# A two-helix minibinder against Cupriavidus glutamate 5-kinase

A phenylalanine at the end of a helix marked one edge of this site on glutamate 5-kinase from Cupriavidus. From there a hydrophobic strip ran between the helix and a neighbouring sheet, bordered by charged residues. All structures here, and every gain, loss or tie, were computed rather than measured.

Target sequence: MSTFYEEMAALAQELLAEFGKPLTLRRVVTGDYDPDSGTVPEAPVEYPGTGALFDYESVGSGQTWIPSTLIEVGDKQCLLSPTGMPLPATGDKLVDGADVWQVQNVKAVNPAGTPVLYELQLRR

Starting binder: MSILEDLMEWAADLIKELRKLFASLKRGKDDGSDKDRQKGIRKALKLIIKVVDDYEEYEKEMESKQ

Folding the sequences together gives this model.
Amino acid sequence: MSTFYEEMAALAQELLAEFGKPLTLRRVVTGDYDPDSGTVPEAPVEYPGTGALFDYESVGSGQTWIPSTLIEVGDKQCLLSPTGMPLPATGDKLVDGADVWQVQNVKAVNPAGTPVLYELQLRR
Amino acid sequence: MSILEDLMEWAADLIKELRKLFASLKRGKDDGSDKDRQKGIRKALKLIIKVVDDYEEYEKEMESKQ
């Protein structure tokens, strides 16, 4: 039997599956120093997922977890499915087709360890 | 506990209301009002977040008072 948190997670996933779009989390993984080349290798790792993007200017007052003084013009809010997705971090990128966004802030909605959503602040 | 049972009943009613909202969004107007649909989708997702956060906070408060 599903708990309340699992049911709410299922509802969120149903909304994103029906109305969301493909979004990919891109993370650069650095390797060990290579003394032959004198460089540190870098490789992108991509995690395909599903989410939705919203303009902060179109949001209602009092519903953002991010203080308004930290939001810049052009920033977007992303509500991202946690399914098959590691917890995003500042420094990660979020790819929406041809658009590449910088992850500025992350809130994990995971009550009692039940992952429901990731809430991201995105900046170009 | 009777308070917990009331909370579970409230949560069940809320799930039904959210599913009605989801069904309404799915049946929503296909007449080109995508901005209104996007606002509804965001509102539904943010409501889920708020309800989950409030329910967890309430549970923790009730546990600490027992």
């Amino acid at each position: 039997m599903s708990t309340f948190y699992e049911e709410m997670a299922a509802l969120a996933q149903e909304l994103l599956a029906e109305f969301g779009k493909p979004l990919t989390l891109r993370r650069v993984v650095t390797g060990d120093y290579d003394p032959d080349s004198g460089t540190v290798p870098e490789a992108p790792v991509e995690y395909p997922g599903t989410g939705a993007l919203f303009d902060y200017e179109s949001v209602g007052s009092g519903q953002t977890w991010i203080p308004s003084t930290l939001i810049e013009v052009g920033d977007k809010q992303c509500l991202l499915s946690p399914t098959g997705m590691p917890l995003p971090a500042t420094g990660d990128k979020l790819v929406d087709g041809a658009d590449v966004w910088q992850v500025q802030n992350v809130k994990a909605v995971n009550p009692a360890g039940t992952p429901v959503l990731y809430e991201l602040q995105l900046r170009r | 506990m009777s308070i917990l049972e009331d909370l579970m009943e409230w949560a069940a009613d809320l799930i039904k209301e959210l599913r009605k909202l989801f069904a309404s969004l799915k049946r929503g107007k296909d007449d080109g009002s995508d901005k209104d649909r996007q606002k509804g989708i965001r509102k539904a997702l943010k409501l889920i977040i708020k309800v989950v956060d409030d329910y967890e906070e309430y549970e923790k408060e009730m546990e600490s008072k027992q």

The 66-residue binder laid its first helix along the target's helix, from Phe4 to Phe19. Its second helix bridged that surface and the target's sheet, reaching Phe54, Leu79 and Leu117. Each round mutated the best binder so far, called the template.

## Along the target's helix

In round 1, Arg19Asn was predicted to match the template. The arginine had formed salt bridges with target Glu7 and Glu14 and rested against Leu11, whereas asparagine only grazed Leu11. Those ion pairs were apparently dispensable, perhaps because water competes well for charges at an interface's edge. Arg19 stayed.

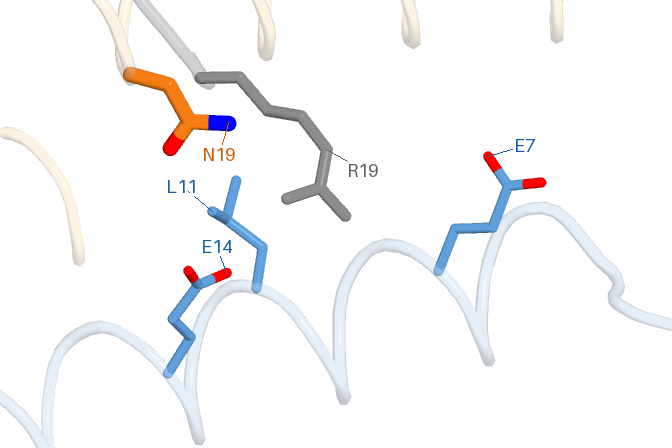
Arg19Asn near target Glu7, Leu11 and Glu14, with the old side chain gray, the new one orange and target residues blue. Throughout, dashed lines are the polar contacts of just the one model drawn; only those that persist from model to model count as bonds in the text.

For Gly28Ala, in round 2, the prediction was no change in binding. Neither residue made a lasting contact with the target. Alanine generally suits a helix better than glycine, but no benefit showed, and the template was unchanged.

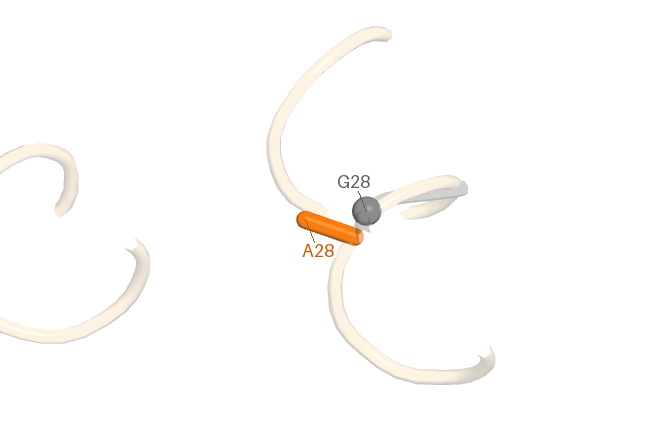
Gly28Ala, with no target residue near enough to draw.

Round 3 brought Phe22Ile, whose modelled binding was stronger than the template's. The ring had spread across target Glu14, Leu15, Glu18 and Phe19, while isoleucine touched only Leu11 and Leu15. On the binder's second helix, Gln38 now reached target Phe54 and Ala44 reached Leu15. The smaller side chain probably fitted the leucines better and let the neighbouring helix settle. This became the template.

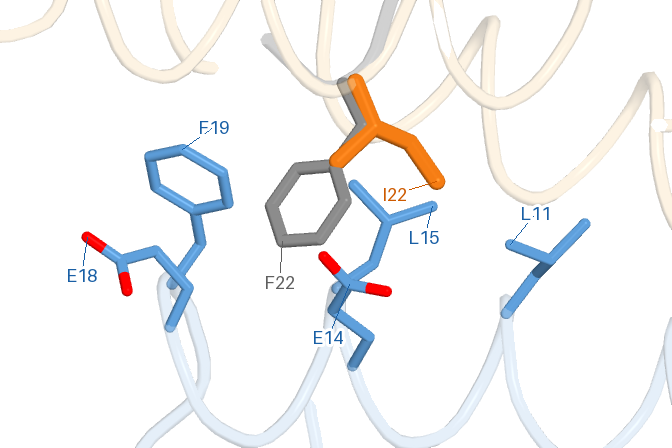
Phe22Ile with target Leu11, Glu14, Leu15, Glu18 and Phe19.

## The sheet's edge and the leucine patch

With Arg42Gln in round 4, predicted binding held steady. Glutamine preserved the contact with target Phe54 and the hydrogen bond to Gln77, but not the contact with Val59. The salt bridge from binder Lys46 to target Glu119 also disappeared, at no evident cost. Position 42 seemed not to need a charge, though arginine remained in the template.

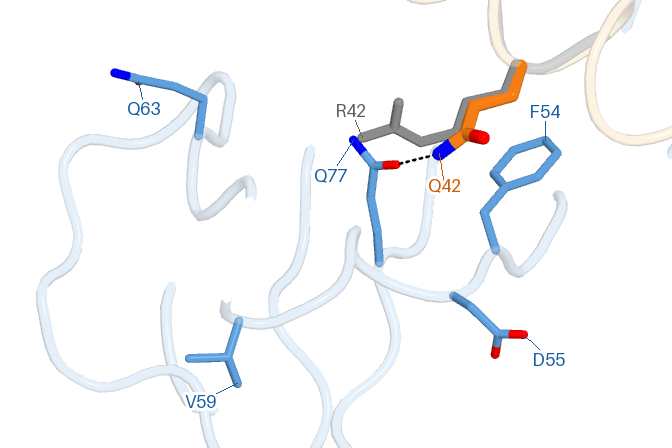
Arg42Gln with target Phe54, Asp55, Val59, Gln63 and Gln77.

The Ile22Asn variant of round 5 was predicted to bind worse and was dropped. Asparagine still met target Leu15 but lost Leu11, and binder Ala44 and Leu45 lost their contacts with target Leu15 and Phe54, respectively. Leucines offer an amide no hydrogen-bonding partner, which probably made this a poor place for it.

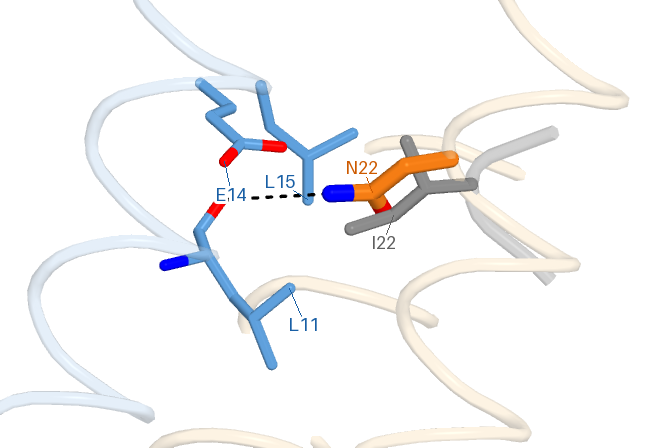
Ile22Asn with target Leu11, Glu14 and Leu15.

In round 6, Ile22Arg underperformed the template in the calculations. Arginine gave up both target leucines for salt bridges with Glu14 and Glu18, while binder Ala11 and Ile15 lost touch with target Phe4. Two ion pairs apparently could not replace a snug hydrophobic fit, so Ile22 stayed.

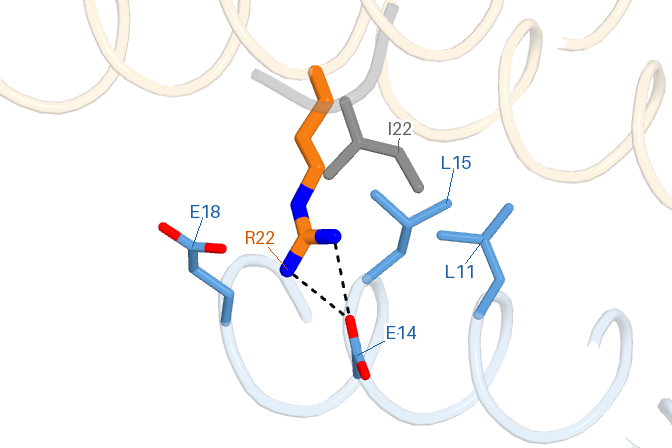
Ile22Arg with target Leu11, Glu14, Leu15 and Glu18.

Round 7 combined Arg42Glu, Leu45Pro and Tyr55Phe, and predicted binding went down. Glutamate kept target Phe54 but lost Val59 and the hydrogen bond to Gln77. Leu45 had touched target Ala12, Leu15, Leu16, Phe54 and Leu79, of which proline reached only Leu15 and Leu79. Phe55 retained target Phe4 and Tyr5 and added Met1. A proline within a helix was a plausible liability, but the three effects could not be separated, and none was kept.

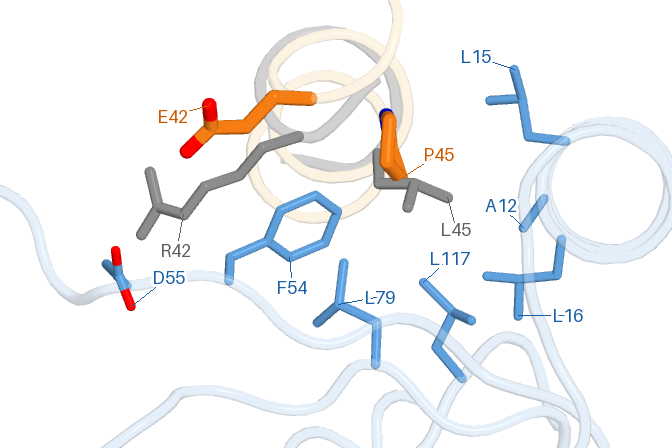
Leu45Pro and Arg42Glu with target residues including Leu15, Phe54 and Leu79.

For Arg42Phe, in round 8, computed binding was on par with the template's. The ring lay against target Phe54, Val59 and Gln77, replacing the hydrogen bond with simple contact. Since arginine, glutamine and phenylalanine fared alike, covering Phe54 may have been all this position needed to do. The template stood.

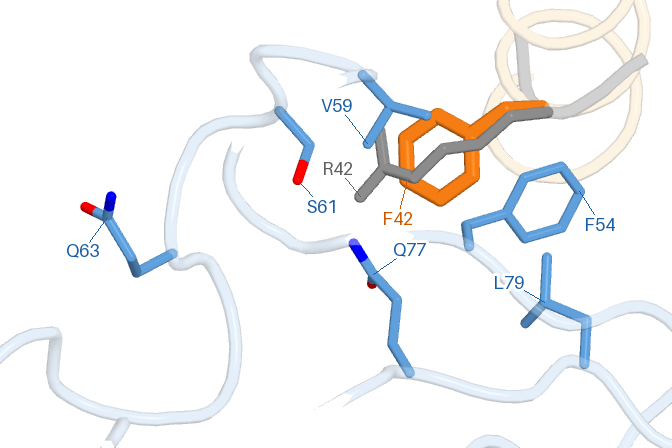
Arg42Phe with target residues including Phe54, Val59 and Gln77.

## Leu15 and the charged borders

With Ala44Val in round 9, predicted binding improved. Both residues touched only target Leu15, and binder Leu45 actually lost its contact with target Leu16, so the contacts alone did not explain the gain. Valine's two extra methyl groups may have filled the space beside Leu15 more completely. Val44 was carried forward.

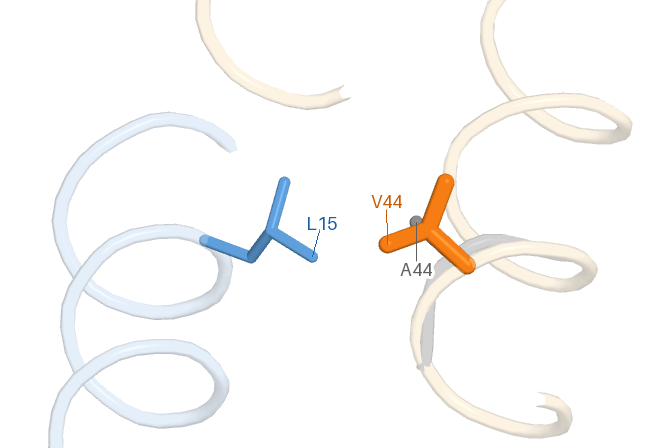
Ala44Val beside target Leu15.

The Asp53Glu variant of round 10 was expected to bind about as well as the template. The longer acid kept the salt bridge to target Lys107 but came close to Glu119, a like charge. The extra reach offered no new partner, and Asp53 was retained.

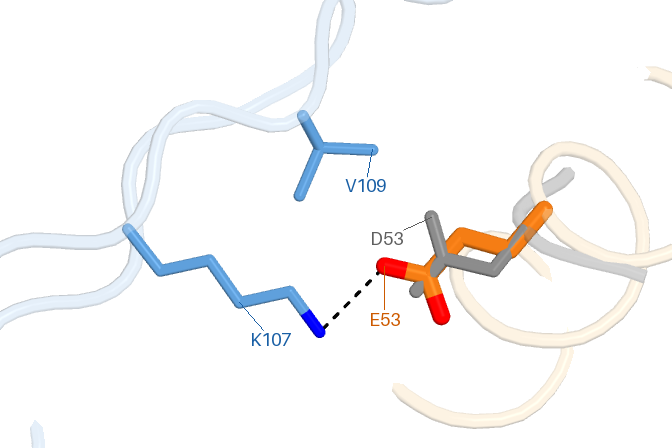
Asp53Glu with target Lys107 and Val109.

In round 11, Lys26Tyr fell short of the template in predicted binding and was not kept. Lysine had lain along target Glu14, Glu18 and Phe19, forming a salt bridge with Glu14. Tyrosine kept the latter two contacts but lost Glu14. On this template, the ring apparently did not make up for the missing ion pair.

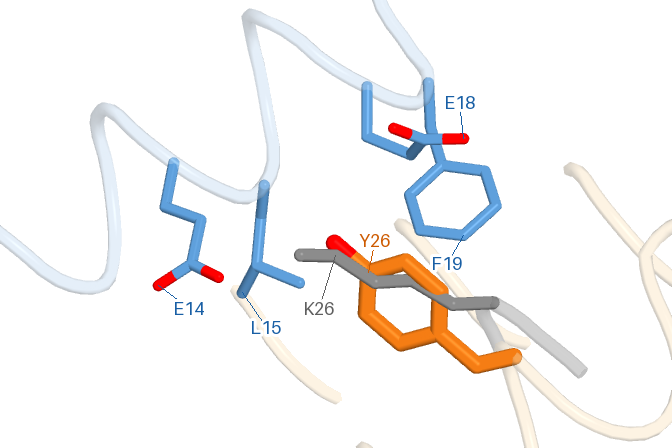
Lys26Tyr with target Glu14, Leu15, Glu18 and Phe19.

## Along the binder's second helix

For Gln38Ile, in round 12, the prediction was a steep fall in binding. Glutamine had only brushed target Leu53 and Phe54, yet isoleucine made no steady contact and the binder adopted a different pose. Such light contacts hardly accounted for so large an effect, although a polar side chain may have helped set the docking position. Gln38 stayed.

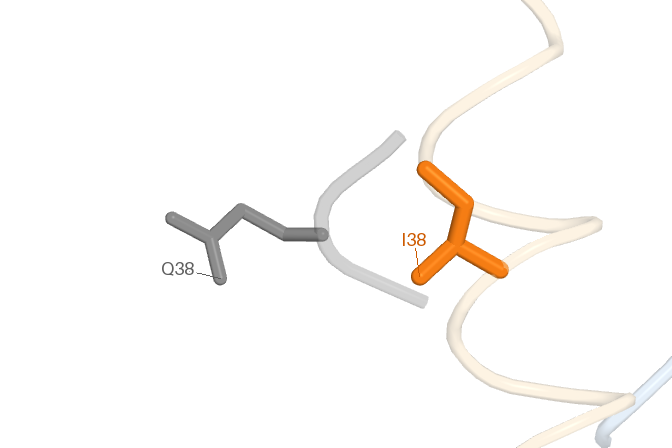
Gln38Ile, with the old binder laid onto the new pose and no target residue near enough to draw.

Round 13 joined Lys46Arg, Ile48Val and Val52Leu, and modelled binding was far weaker than the template's. Arginine kept the salt bridge to target Glu119 and added a hydrogen bond to the backbone of Gln63. Val48 held target Met8 but lost Leu11 and Ala12, while Leu52 added Val116 to the existing contacts with Tyr5, Met8 and Pro111. Binder Glu56 lost its hydrogen bonds to target Tyr5 and Ala112. Shrinking one core residue while enlarging the next may have shifted the helix, but no single mutation could be blamed. All three were discarded.

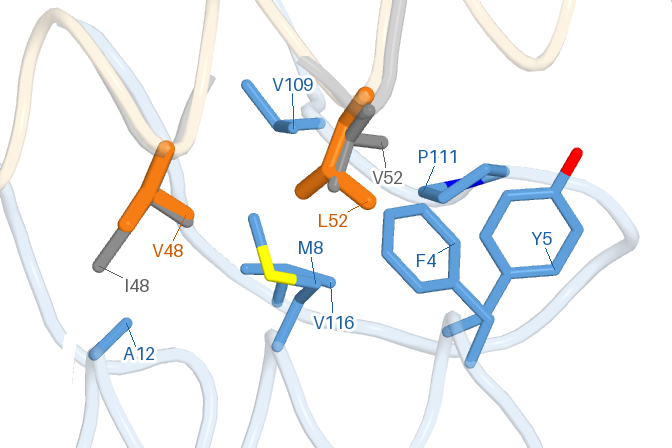
Val52Leu and Ile48Val with target residues including Tyr5, Met8, Ala12, Pro111 and Val116.

With Gln38Leu in round 14, predicted binding weakened sharply. Leucine lost glutamine's light touch on target Leu53 and Phe54, and distant binder Glu56 lost its hydrogen bond to target Ala112. Leucine is comfortable in helices, so isoleucine's branching near the backbone could not explain both results. The loss of the polar amide was the likelier common cause, and glutamine remained.

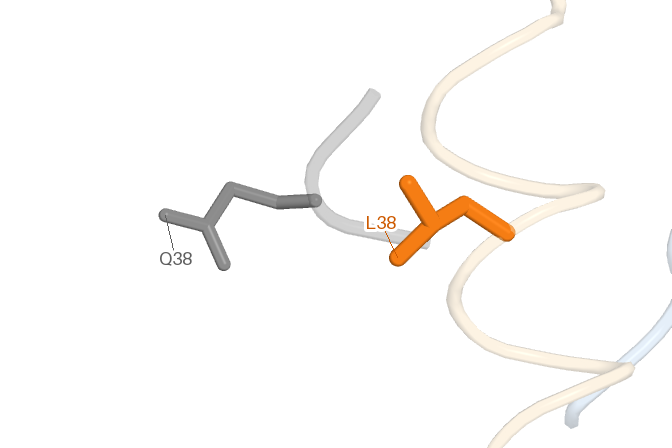
Gln38Leu, with the old binder laid onto the new pose and no target residue near enough to draw.

The Arg37Ile variant of round 15 was predicted to bind about as well as the template, which was left unchanged. Both side chains leaned on target Phe19. Arginine had presumably been contributing its hydrocarbon stem, which isoleucine could replace.

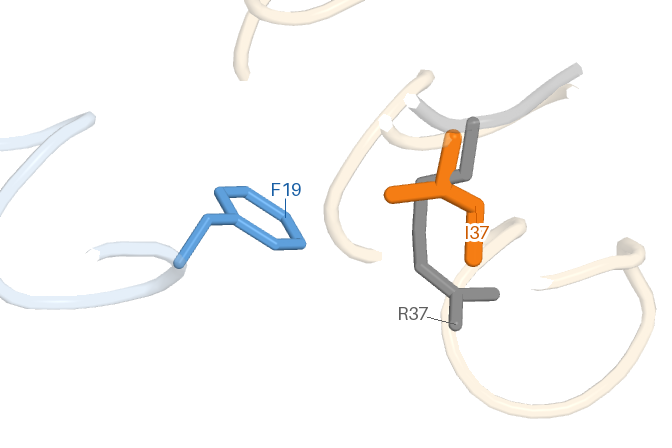
Arg37Ile beside target Phe19.

## The core and the two ends of the site

In round 16, Leu45Ala, Glu56Arg and Glu59Asp together fell far below the template in computed binding. Where leucine had filled the space among target Ala12, Leu15, Phe54 and Leu79, alanine only skimmed Leu15, Leu79 and Leu117. Arg56 kept target Pro111 but lost the hydrogen bonds to Tyr5 and Ala112. Asp59 still hydrogen-bonded to target Tyr5 but no longer lay against it. A hollowed core and a loosened end could both have contributed, and the set was dropped.

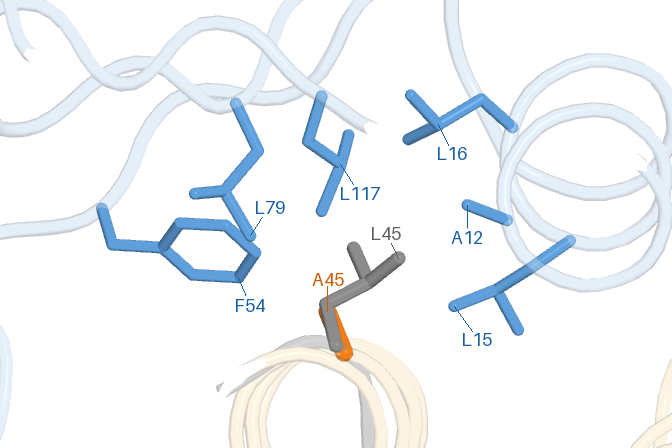
Leu45Ala with target Ala12, Leu15, Leu16, Phe54, Leu79 and Leu117.

For Leu25Glu, Lys46Phe and Glu56Lys, in round 17, predicted binding was far down. The binder could not be placed reliably, so the new contacts were unknown. In the template, Leu25 had covered target Phe19, Lys46 had paired with Glu119, and Glu56 had engaged Tyr5, Pro111 and Ala112. Disturbing both ends and the middle at once may have been too much. None was retained.

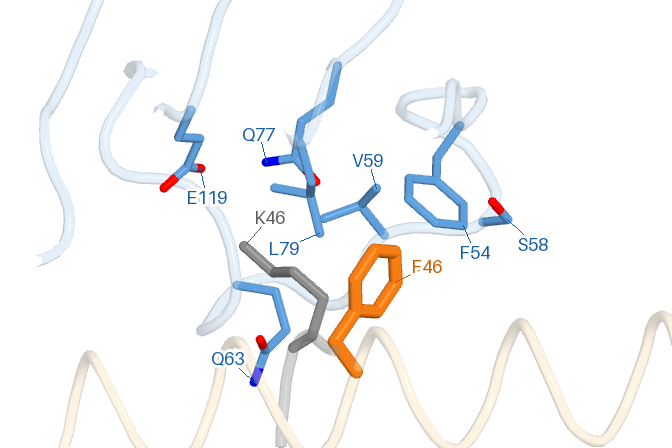
Lys46Phe with target residues including Phe54, Gln77 and Glu119.

Round 18 combined Lys26Tyr, Gly28Ala and Ile41Leu, and modelled binding was stronger than the template's. Tyr26 again gave up target Glu14 while keeping Glu18 and Phe19, and Ala28 remained out of contact. Ile41 had touched only target Phe19, whereas leucine spanned Leu15, Phe19 and Phe54. Binder Gln38 gained a hydrogen bond to the backbone of target Leu53, and Leu45 gained Leu16 and Leu117, although the first helix lost contacts with target Phe4, Glu7 and Met8.

Alone, Lys26Tyr had been unfavorable and Gly28Ala neutral on an earlier template. Better packing around Leu41 was therefore a reasonable hypothesis, but that mutation was never tested alone, and the gain belonged to the set. All three entered the template.

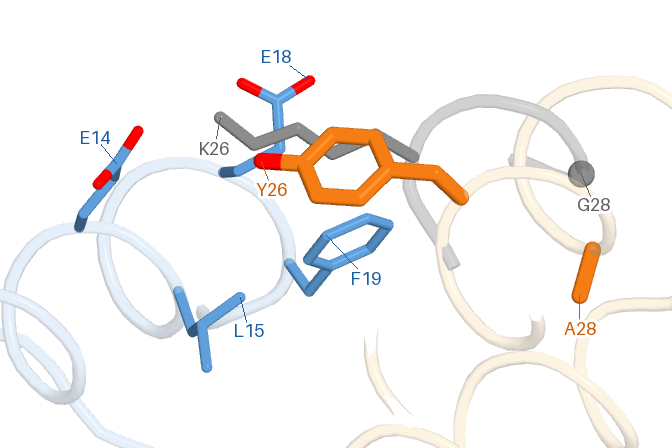
Lys26Tyr and Gly28Ala with target Glu14, Leu15, Glu18 and Phe19.

With Lys29Ser in round 19, predicted binding weakened. Lysine had formed a salt bridge with target Glu18 and lain against Phe19, and serine kept only Phe19. With position 26 now uncharged, this ion pair may have mattered more than the one lost in round 1. Lys29 stayed.

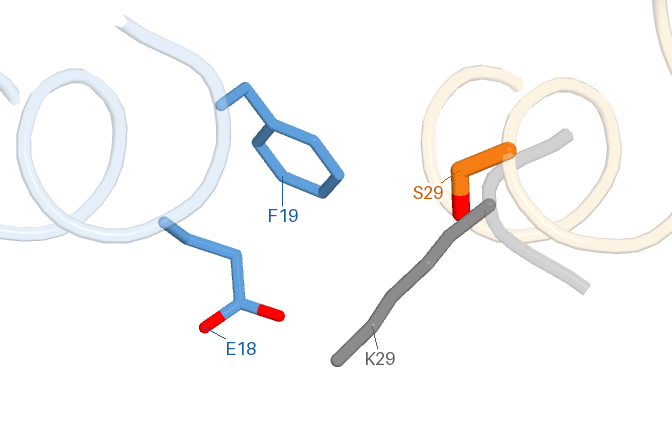
Lys29Ser with target Glu18 and Phe19.

## What the target wants

The best design came from round 18 and carried Phe22Ile, Lys26Tyr, Gly28Ala, Ile41Leu and Ala44Val. It was predicted to bind far better than the starting design, with a confidently modelled interface.

Final binder: MSILEDLMEWAADLIKELRKLIASLYRAKDDGSDKDRQKGLRKVLKLIIKVVDDYEEYEKEMESKQ

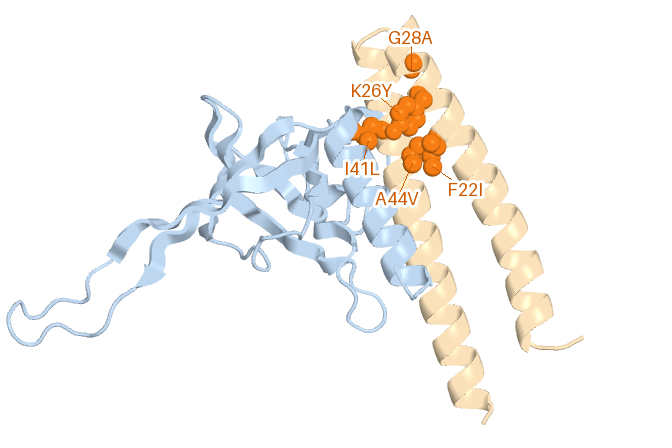
The whole final complex, with the target pale blue, the binder pale orange and side chains that differ from the start as orange spheres.

The predictions favored well-fitted aliphatic side chains over the target's hydrophobic strip. Binder Ile22 and Val44, at target Leu11 and Leu15, were the gains shown by single mutations. Binder Leu41, Leu45, Ile48, Ile49 and Val52 completed the core, while Leu25 and Tyr26 covered target Phe19.

They also favored a few polar anchors: binder Gln38 at the backbone of target Leu53, and Lys29 opposite target Glu18. Binder Glu56 and Glu59 held the end near target Tyr5, though they were changed only in combinations. Binder positions 19, 37, 42 and 53 tolerated the single substitutions tried.

The changes to avoid, by these predictions, were polar, charged or bulky aromatic residues at binder position 22, aliphatic residues at 38, and loss of the lysine at 29. Combinations that shrank Leu45 or Ile48, or reversed the charge of Glu56, also fared poorly. Overall, the models favored a close hydrophobic fit over additional salt bridges.